Single edits to a minibinder against a DUF6678 family protein

The target was a DUF6678 family protein from Listeria welshimeri, possibly a single domain of it.

Target sequence: METRIDKYNEYKYYLAQHDDWITKLKLRVANITKEKKLYPIMNDSKWLSLQFAIDESLAFPPPYIDKYVTDEKEPDLTEIYQKIPTYHGDWSNYYEEGLPPLFNIEWLKVIPKYSQFQGHLIDGEIFDETIAFRELLLKENIPYEEERGVFTIYGYQSAH

Starting binder sequence: SRIKEELRAMGPIRGKILALIRIYPLVRFWFDVEGINDQDRLDQLQEIIREMDEEGELSEESKERLRELISEVDLPEEIRELIEELLEVALE

A model of the two together, with the target as the first chain:
């Protein structure tokens, strides 16, 4: 198992290896957040702490729906409260994995439940980590909103 | 890291689903870097992921469409190679 320092160094190395791509992307993100008046809530360190805590403490990495700052279209949230995901979330840091560069996360909606696929004629068993996930967020001091078992974690948020 | 071995070790169904899920953010990342607005392609990739997630398998038509969606994108070699490795697992 990698340490938190190892994960942080891997992320920094990844950013350094693609500096030209990352610089262009940072500029696009900064322009969009300024235009939409979005203010930072999470930083890279807090995102990495969350990722490590998930790997360290949970039985499965929770499914999520993400919104990038650079996304033009809102994700489809029509069934977010009714449908249990049949997959695990991929919380890896690199562009070739689950999450974008962390500064491009506008928000995540985390659904800490999973239904194991067992065949077309068999309902899947449900695995629920809502309580463990909530405790993890509190322990790591990660701000969140919770509605009907779905957790919203903002990278950036509008002022109210 | 060597992603194909990791995905295959997760089992044939889960490994394929995870392979498909990883293709989408690679395409999104490159579109974001270049400022490319091709939401229709991104939506079609998500439909294929949803099919695998809901059906547990992809139709041959959906497999061919996935290959077409990727082949039509001008990707840097590094990203293309990663996607090709993911496709190998996803389409086994």
């Amino acid at each position: 198992m990698e340490t938190r320092i190892d994960k942080y160094n891997e992320y920094k190395y990844y950013l350094a290896q693609h500096d030209d791509w990352i610089t262009k992307l940072k500029l696009r993100v900064a322009n969009i957040t300024k235009e939409k008046k979005l203010y930072p809530i999470m930083n890279d360190s807090k995102w990495l702490s969350l990722q490590f805590a998930i790997d360290e403490s949970l039985a499965f990495p929770p499914p999520y729906i993400d919104k990038y700052v650079t996304d033009e279209k809102e994700p489809d949230l029509t069934e977010i409260y009714q449908k249990i995901p049949t997959y695990h979330g991929d919380w890896s840091n690199y562009y070739e994995e689950g999450l974008p560069p962390l500064f491009n996360i506008e928000w995540l909606k985390v659904i800490p439940k999973y239904s194991q696929f067992q065949g077309h004629l068999i309902d899947g068993e449900i695995f629920d980590e809502t309580i463990a996930f909530r405790e993890l967020l509190l322990k790591e001091n990660i701000p969140y909103e919770e509605e009907r078992g779905v957790f919203t974690i903002y990278g950036y948020q509008s002022a109210h | 890291s060597r992603i194909k071995e990791e995905l295959r070790a997760m089992g044939p169904i889960r490994g394929k689903i995870l392979a498909l899920i990883r293709i989408y953010p690679l395409v999104r990342f490159w579109f974001d870097v270049e400022g490319i607005n091709d939401q229709d392609r991104l939506d079609q990739l998500q439909e294929i992921i949803r099919e695998m997630d809901e059906e547990g398998e992809l139709s041959e038509e959906s497999k061919e469409r996935l290959r077409e969606l990727i082949s039509e994108v001008d990707l840097p070699e590094e990203i293309r190679e990663l996607i090709e490795e993911l496709l190998e697992v996803a389409l086994e």

Every structure and every effect on binding described here was computed, not measured.

Variant 1. Ile17Arg was predicted to bind far more tightly than the starting design. In the binder's second helix, Ile17 had only grazed the target's loop residue Tyr87. Arginine packed against that ring and hydrogen-bonded to the backbone of neighboring His88, so its reach and polar tip probably suited the loop better than a short hydrocarbon. Elsewhere, binder Leu18 gained packing on target Asp90, and binder Arg28 and Asp32 gained hydrogen bonds to target Thr70 and Asn104, respectively. Binder Glu34 lost a backbone hydrogen bond to the target's own Arg28. This variant became the incumbent.

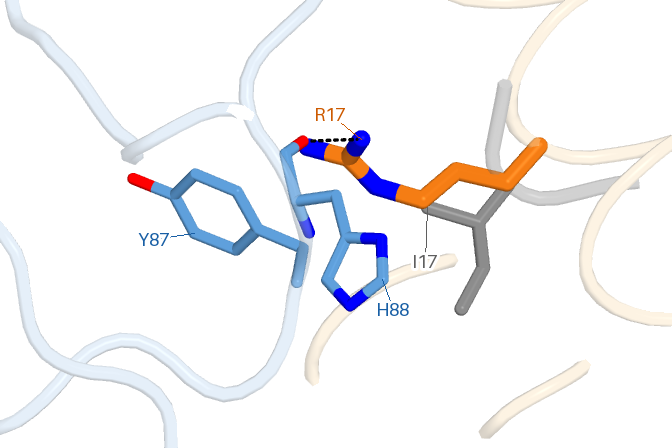
Ile17Arg beside target Tyr87 and His88, with the old side chain in gray, the new one in orange and target residues in blue. In every panel, a dashed line is a polar contact in that particular model; the text counts only contacts that most of the models share.

Variant 2. Glu55Asn left predicted affinity essentially unchanged. Neither the glutamate nor the shorter, neutral asparagine held a steady contact with the target from this site in the binder's third helix, which may explain why the charge was dispensable. Binder Leu82 picked up packing on target Glu96 without evident benefit, and the incumbent was kept.

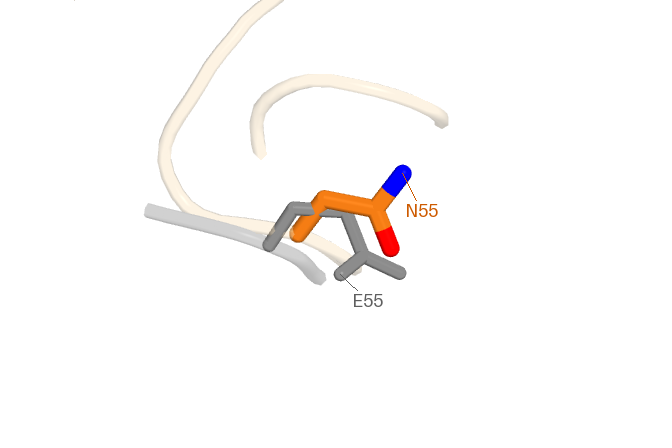
Glu55Asn, with no target residue near enough to be drawn.

Variant 3. Phe29Ser was predicted to destabilize the complex severely. From the second helix, Phe29 had packed against a largely hydrophobic patch formed by the target's Trp21, Ile22, Leu25, Tyr94 and Pro101. With serine, the binder could not be placed on the target with confidence. A small polar side chain would leave most of that patch uncovered, suggesting that the ring was a main anchor. The edit was dropped.

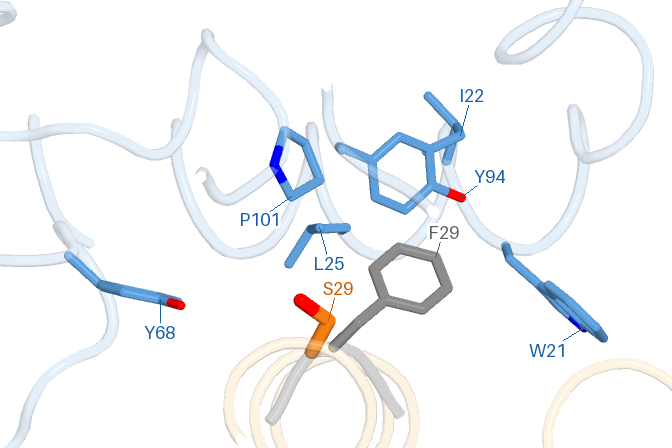
Phe29Ser overlaid on the earlier design's pose, with target Trp21, Ile22, Leu25, Tyr68, Tyr94 and Pro101.

Variant 4. With Arg22Tyr, predicted affinity fell sharply. Binder Arg22, also in the second helix, had formed a salt bridge with target Asp90, hydrogen-bonded to Ser92 and the backbone of Glu96, and packed on Glu97. No reliable binding geometry emerged for the variant. Tyrosine is neutral and has a rigid ring, so it probably could neither complement this acidic stretch nor reach its several hydrogen-bond acceptors. Arg22 was retained.

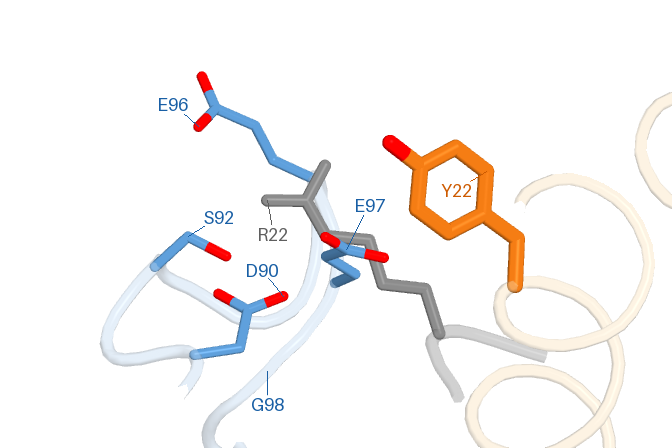
Arg22Tyr with target Asp90, Ser92, Glu96, Glu97 and Gly98.

Variant 5. The predicted effect of Asp53Phe was strongly negative. Asp53, in the binder's third helix, had made only glancing contact with target Thr86 and Tyr87, yet the variant's placement on the target became uncertain. Such faint contacts did not explain so large a loss. The bulky ring may have crowded the target loop or disturbed the binder itself, but neither was established. The incumbent stood.

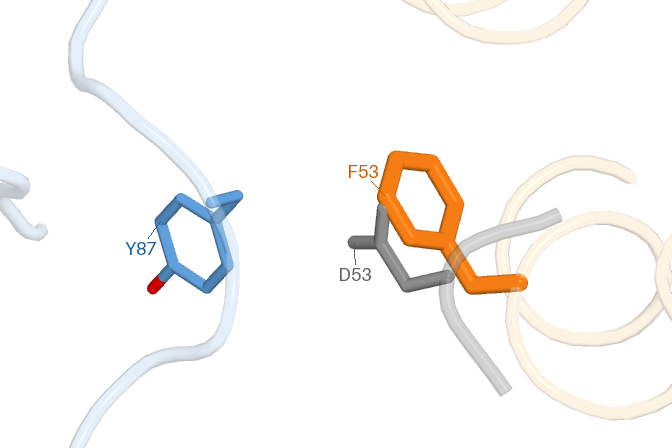
Asp53Phe beside target Tyr87.

Variant 6. Phe29Tyr was predicted to weaken binding greatly. Tyrosine still packed on target Trp21, Leu25, Tyr94 and Pro101, but no longer on Ile22. Binder Arg28 also lost its hydrogen bond to target Thr70, and binder Glu78 its packing on target His18. The added hydroxyl may have been costly to bury or may have nudged the ring out of place. Taken with the serine result, this suggested that the patch needed a side chain both large and nonpolar. Phenylalanine stayed.

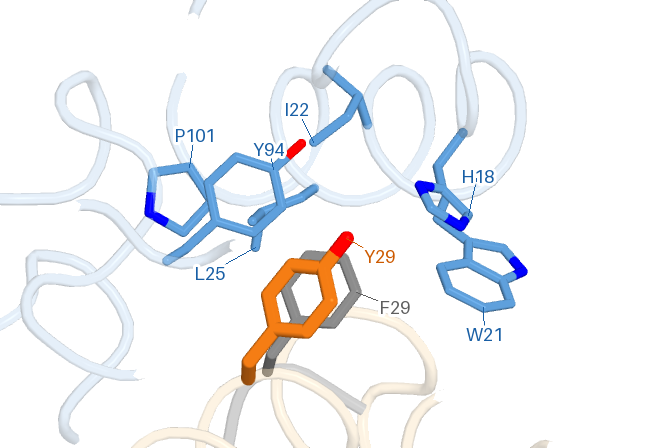
Phe29Tyr with target His18, Trp21, Ile22, Leu25, Tyr94 and Pro101.

Variant 7. Arg28Met was predicted to bind much more weakly than the incumbent. The binder's Arg28, in the second helix, had lain against Tyr68 on a target strand while hydrogen-bonding to Thr70 and forming a salt bridge with Asp71. The methionine variant had no dependable modelled position on the target. Methionine offers a long chain for packing but no charged tip, so packing alone was apparently insufficient here. The edit was not kept.

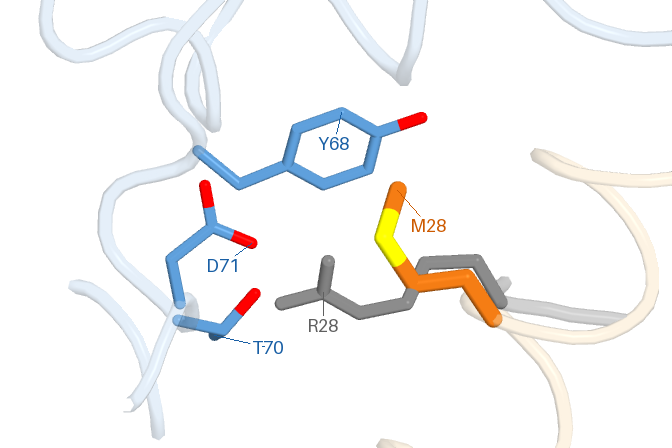
Arg28Met overlaid on the earlier design's pose, with target Tyr68, Thr70 and Asp71.

Variant 8. For Val33Asp, the predicted effect was large and negative. Val33, near the end of the binder's second helix, had packed on Trp21 and Lys24 of a target helix. With aspartate, the arrangement of the two proteins was left in doubt. Although a lysine was close by, pressing a carboxylate against the tryptophan probably cost more in lost hydration and nonpolar contact than any charge pairing could repay. Valine was retained.

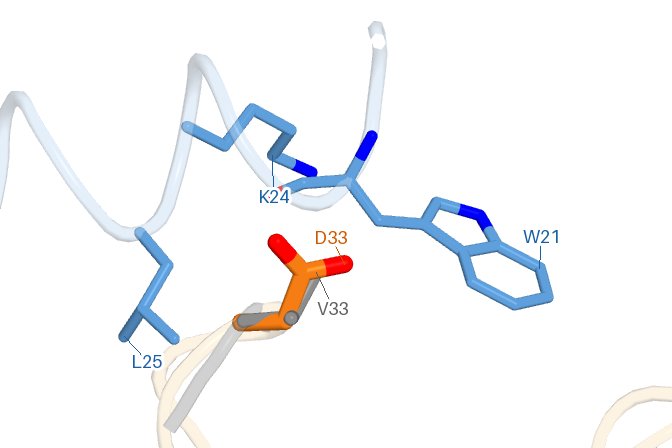
Val33Asp overlaid on the earlier design's pose, with target Trp21, Lys24 and Leu25.

Variant 9. Arg28Gln was predicted to destabilize the complex heavily. No trustworthy pose replaced the one in which the binder's arginine had engaged target Tyr68, Thr70 and Asp71. Glutamine can donate hydrogen bonds, but it is shorter and cannot form a salt bridge. Since a polar and a nonpolar neutral replacement had both fared badly, the site probably depended on arginine's positive charge, perhaps together with its reach. The incumbent was unchanged.

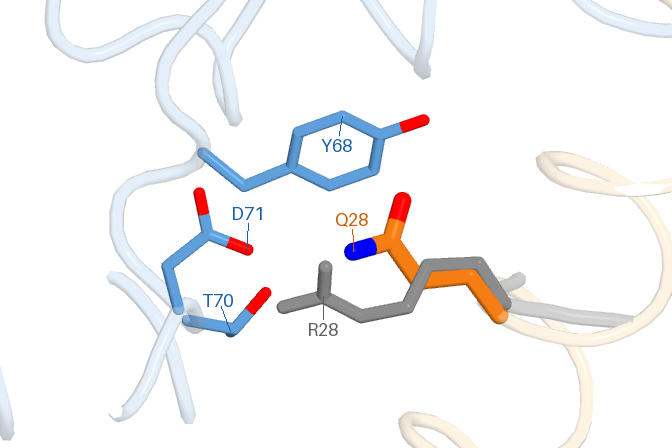
Arg28Gln overlaid on the earlier design's pose, with target Tyr68, Thr70 and Asp71.

Variant 10. Pro25His was predicted to strengthen binding. Within the binder's second helix, Pro25 had only brushed target Tyr68, Glu97 and Gly98. Histidine made a hydrogen bond to the backbone of Gly98, which proline's side chain cannot do, and removing a proline may also have eased the helix. Binder Leu26 and Leu82 gained packing on target Glu96, and binder Arg28 gained a salt bridge with target Asp66. Hydrogen bonds from binder Arg28, Asp32 and Asn37 to target Thr70, Asn104 and Glu72, respectively, were lost, so the benefit may have reflected a wider adjustment. This variant, which also carried Arg17, became the incumbent.

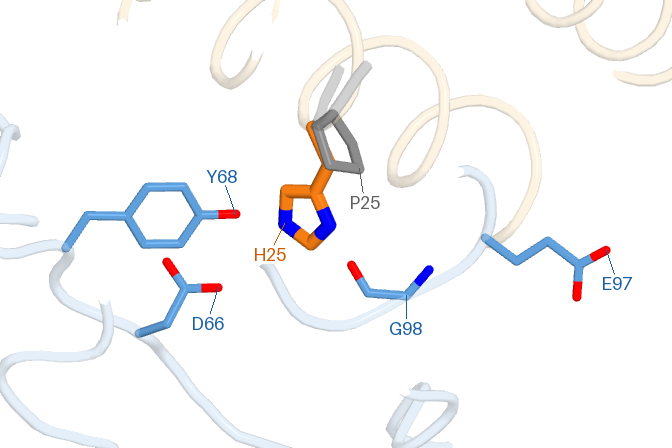
Pro25His with target Asp66, Tyr68, Glu97 and Gly98.

Variant 11. Asp43Glu had no appreciable predicted effect. Asp43, in the binder's third helix, had formed a salt bridge with the target's loop residue Lys73, and glutamate formed the same bridge. The flexible lysine presumably accommodated the extra methylene group. The incumbent remained in place.

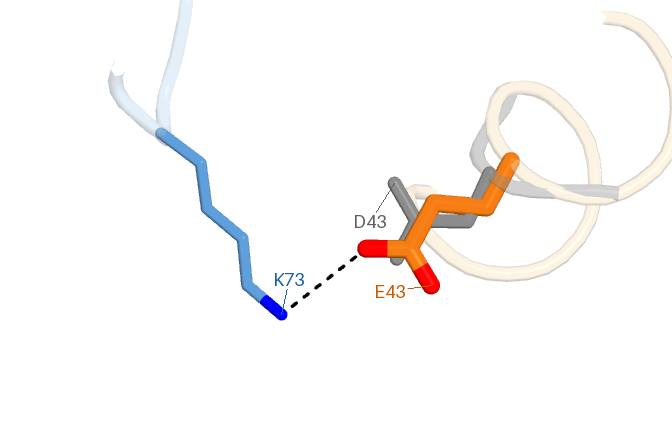
Asp43Glu beside target Lys73.

Variant 12. Predicted affinity fell with Arg17Lys. In the incumbent, binder Arg17 packed on target Tyr87, although its hydrogen bond to His88 was no longer seen. Lysine held no steady contact, and binder Asp53 lost its packing on Tyr87 as well. Positive charge alone was therefore unlikely to be what mattered. Arginine's long side chain and flat guanidinium group probably met the ring better than either lysine or the original isoleucine, and it was kept.

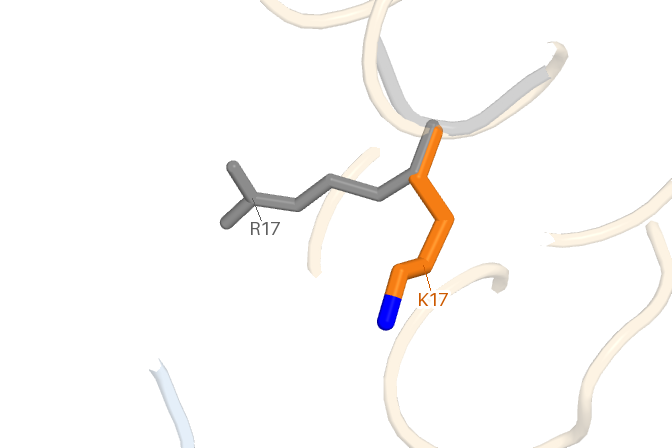
Arg17Lys with the old binder overlaid on the new pose and no target residue within drawing range.

Variant 13. Glu55Lys was predicted to bind about as tightly as the incumbent. Binder Glu55 now lay in faint contact with target Phe117 and His120, whereas lysine had no lasting partner. Binder Leu26 and Leu82 lost their packing on target Glu96, and binder Phe29 lost a contact it had been making with target Tyr95. Tolerance of a charge reversal suggested that position 55 was peripheral. The edit was not adopted.

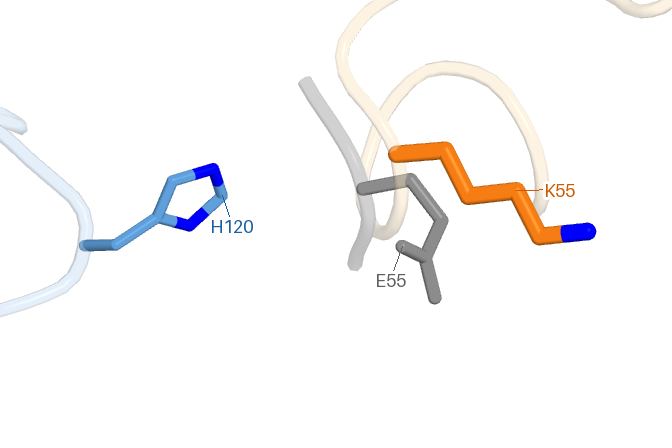
Glu55Lys near target His120.

Variant 14. With Glu55Pro, predicted affinity held about level. Proline packed on target Phe117, which the glutamate had hardly touched, and binder Glu54 joined it there. Binder Asp53 gained a backbone hydrogen bond to target Thr86, while binder Leu26 lost contact with target Glu96. The new contacts at this edge apparently added little, or were offset by other changes. The incumbent stood.

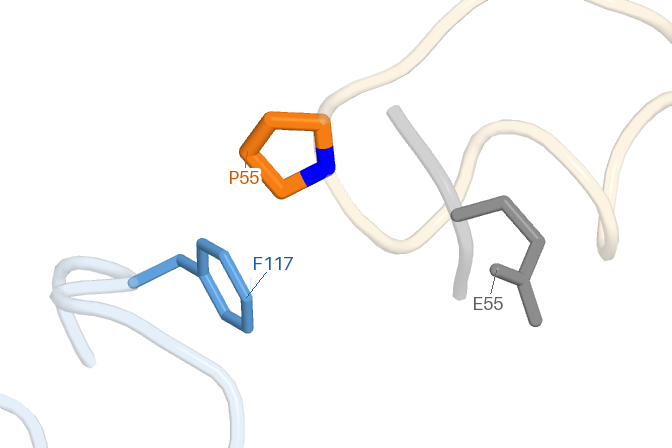
Glu55Pro beside target Phe117, with the old binder overlaid on the new pose.

Variant 15. The predicted effect of Gln39Glu was neutral. In the binder's third helix, both residues packed on target Lys73, and the added negative charge produced no salt bridge with it. Binder Leu26 shifted from target Glu96 to Glu97, and binder Phe29 lost contact with target Tyr95. The similar shapes of glutamine and glutamate probably made them interchangeable here. Gln39 was left in place.

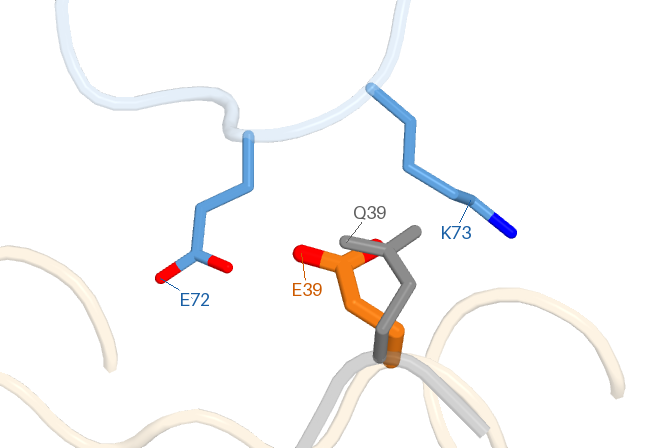
Gln39Glu with target Glu72 and Lys73.

Variant 16. Arg14His was predicted neither to strengthen nor to weaken binding noticeably. Arg14, early in the binder's second helix, had packed on and hydrogen-bonded to target His88, whereas the shorter histidine only skimmed Thr86. Binder Leu26 again moved from target Glu96 to Glu97, and binder Phe29 lost contact with target Leu25 and Tyr95. These losses did not account for the unchanged outcome, though they suggested that Arg14's bond to His88 contributed little. The incumbent was kept.

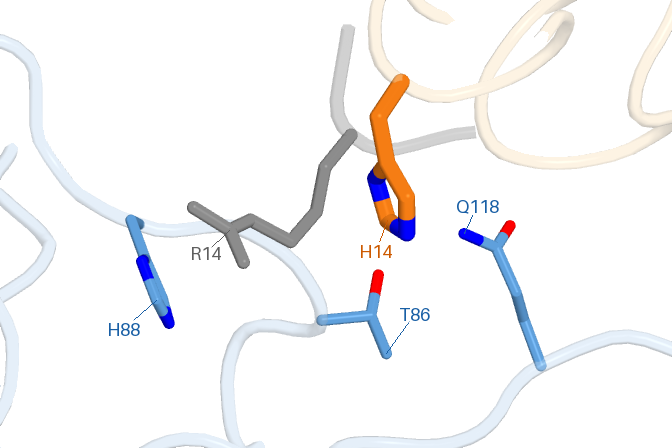
Arg14His with target Thr86, His88 and Gln118.

Variant 17. Leu26Val made no real difference to the predicted stability of the complex. From the binder's second helix, the smaller valine packed on target Glu96 just as leucine had. This contact had come and gone in other variants with little consequence, so it was probably a minor one. The edit was not carried forward.

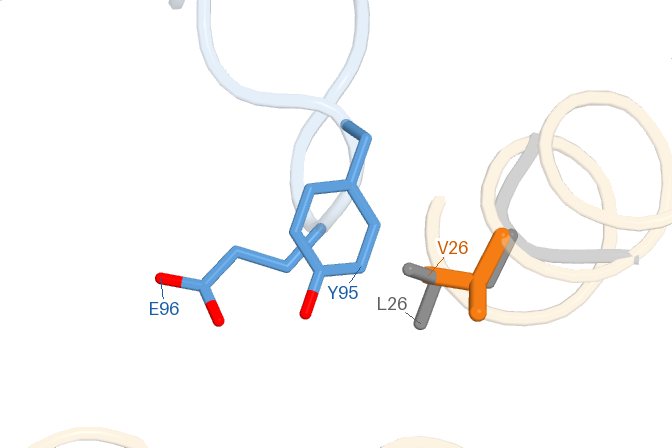
Leu26Val with target Tyr95 and Glu96.

Variant 18. Asp43Pro left predicted binding much as it was. Proline made no steady contact with the target, so the salt bridge to Lys73 disappeared. Binder Gln39 also lost its packing on that lysine, and binder Leu26 its packing on target Glu96. Since the bridge could be preserved with glutamate or removed with proline to the same effect, it likely contributed little. The incumbent was retained.

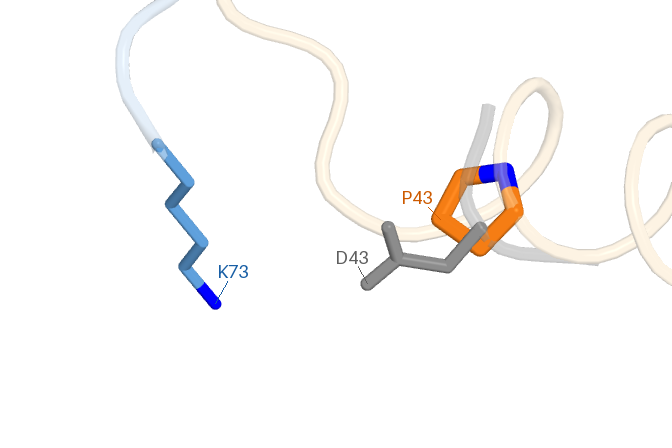
Asp43Pro near target Lys73.

The best design overall was Ile17Arg/Pro25His. It was predicted to bind far more tightly than the starting design, with a confidently modelled interface.

Final binder sequence: SRIKEELRAMGPIRGKRLALIRIYHLVRFWFDVEGINDQDRLDQLQEIIREMDEEGELSEESKERLRELISEVDLPEEIRELIEELLEVALE

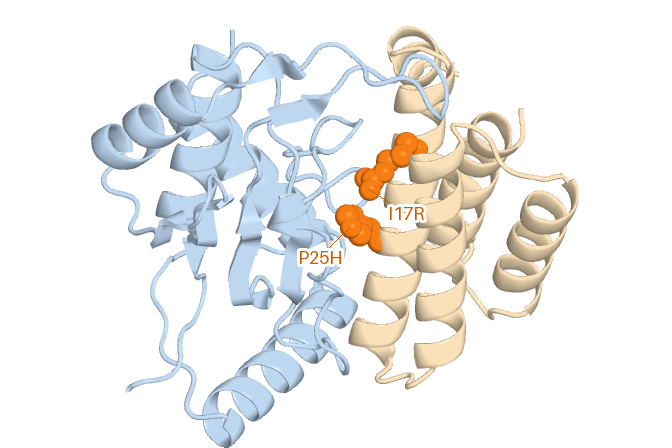
The whole final complex, with the target in pale blue, the binder in pale orange and the side chains that differ from the start as orange spheres.

Against this target, the predictions favored an interface carried mainly by the binder's second helix, combining a nonpolar anchor with well-placed arginines. The anchor was binder Phe29, on target Trp21, Ile22, Leu25 and Pro101, supported by binder Val33 on Trp21. Binder Trp30, Pro76 and Ile79 also packed on that tryptophan, but were not tested. Around the anchor, the predictions favored arginine at binder position 22, facing target Asp90 and Glu97, and at position 28, lying on target Tyr68 and pairing with Asp66 and Asp71. They also favored arginine at position 17, against target Tyr87, and histidine at position 25, within hydrogen-bonding reach of the target's Gly98 backbone.

The predictions argued against a smaller or more polar residue at binder position 29, even tyrosine, and against an acid at 33. They likewise disfavored neutral replacements at 22 and 28, lysine or isoleucine at 17, and a bulky aromatic at 53, despite the light contacts there. Binder positions 14, 26, 39, 43 and 55 tolerated the edits tried, and adjusting contacts with target Lys73 or Phe117 brought no predicted gain.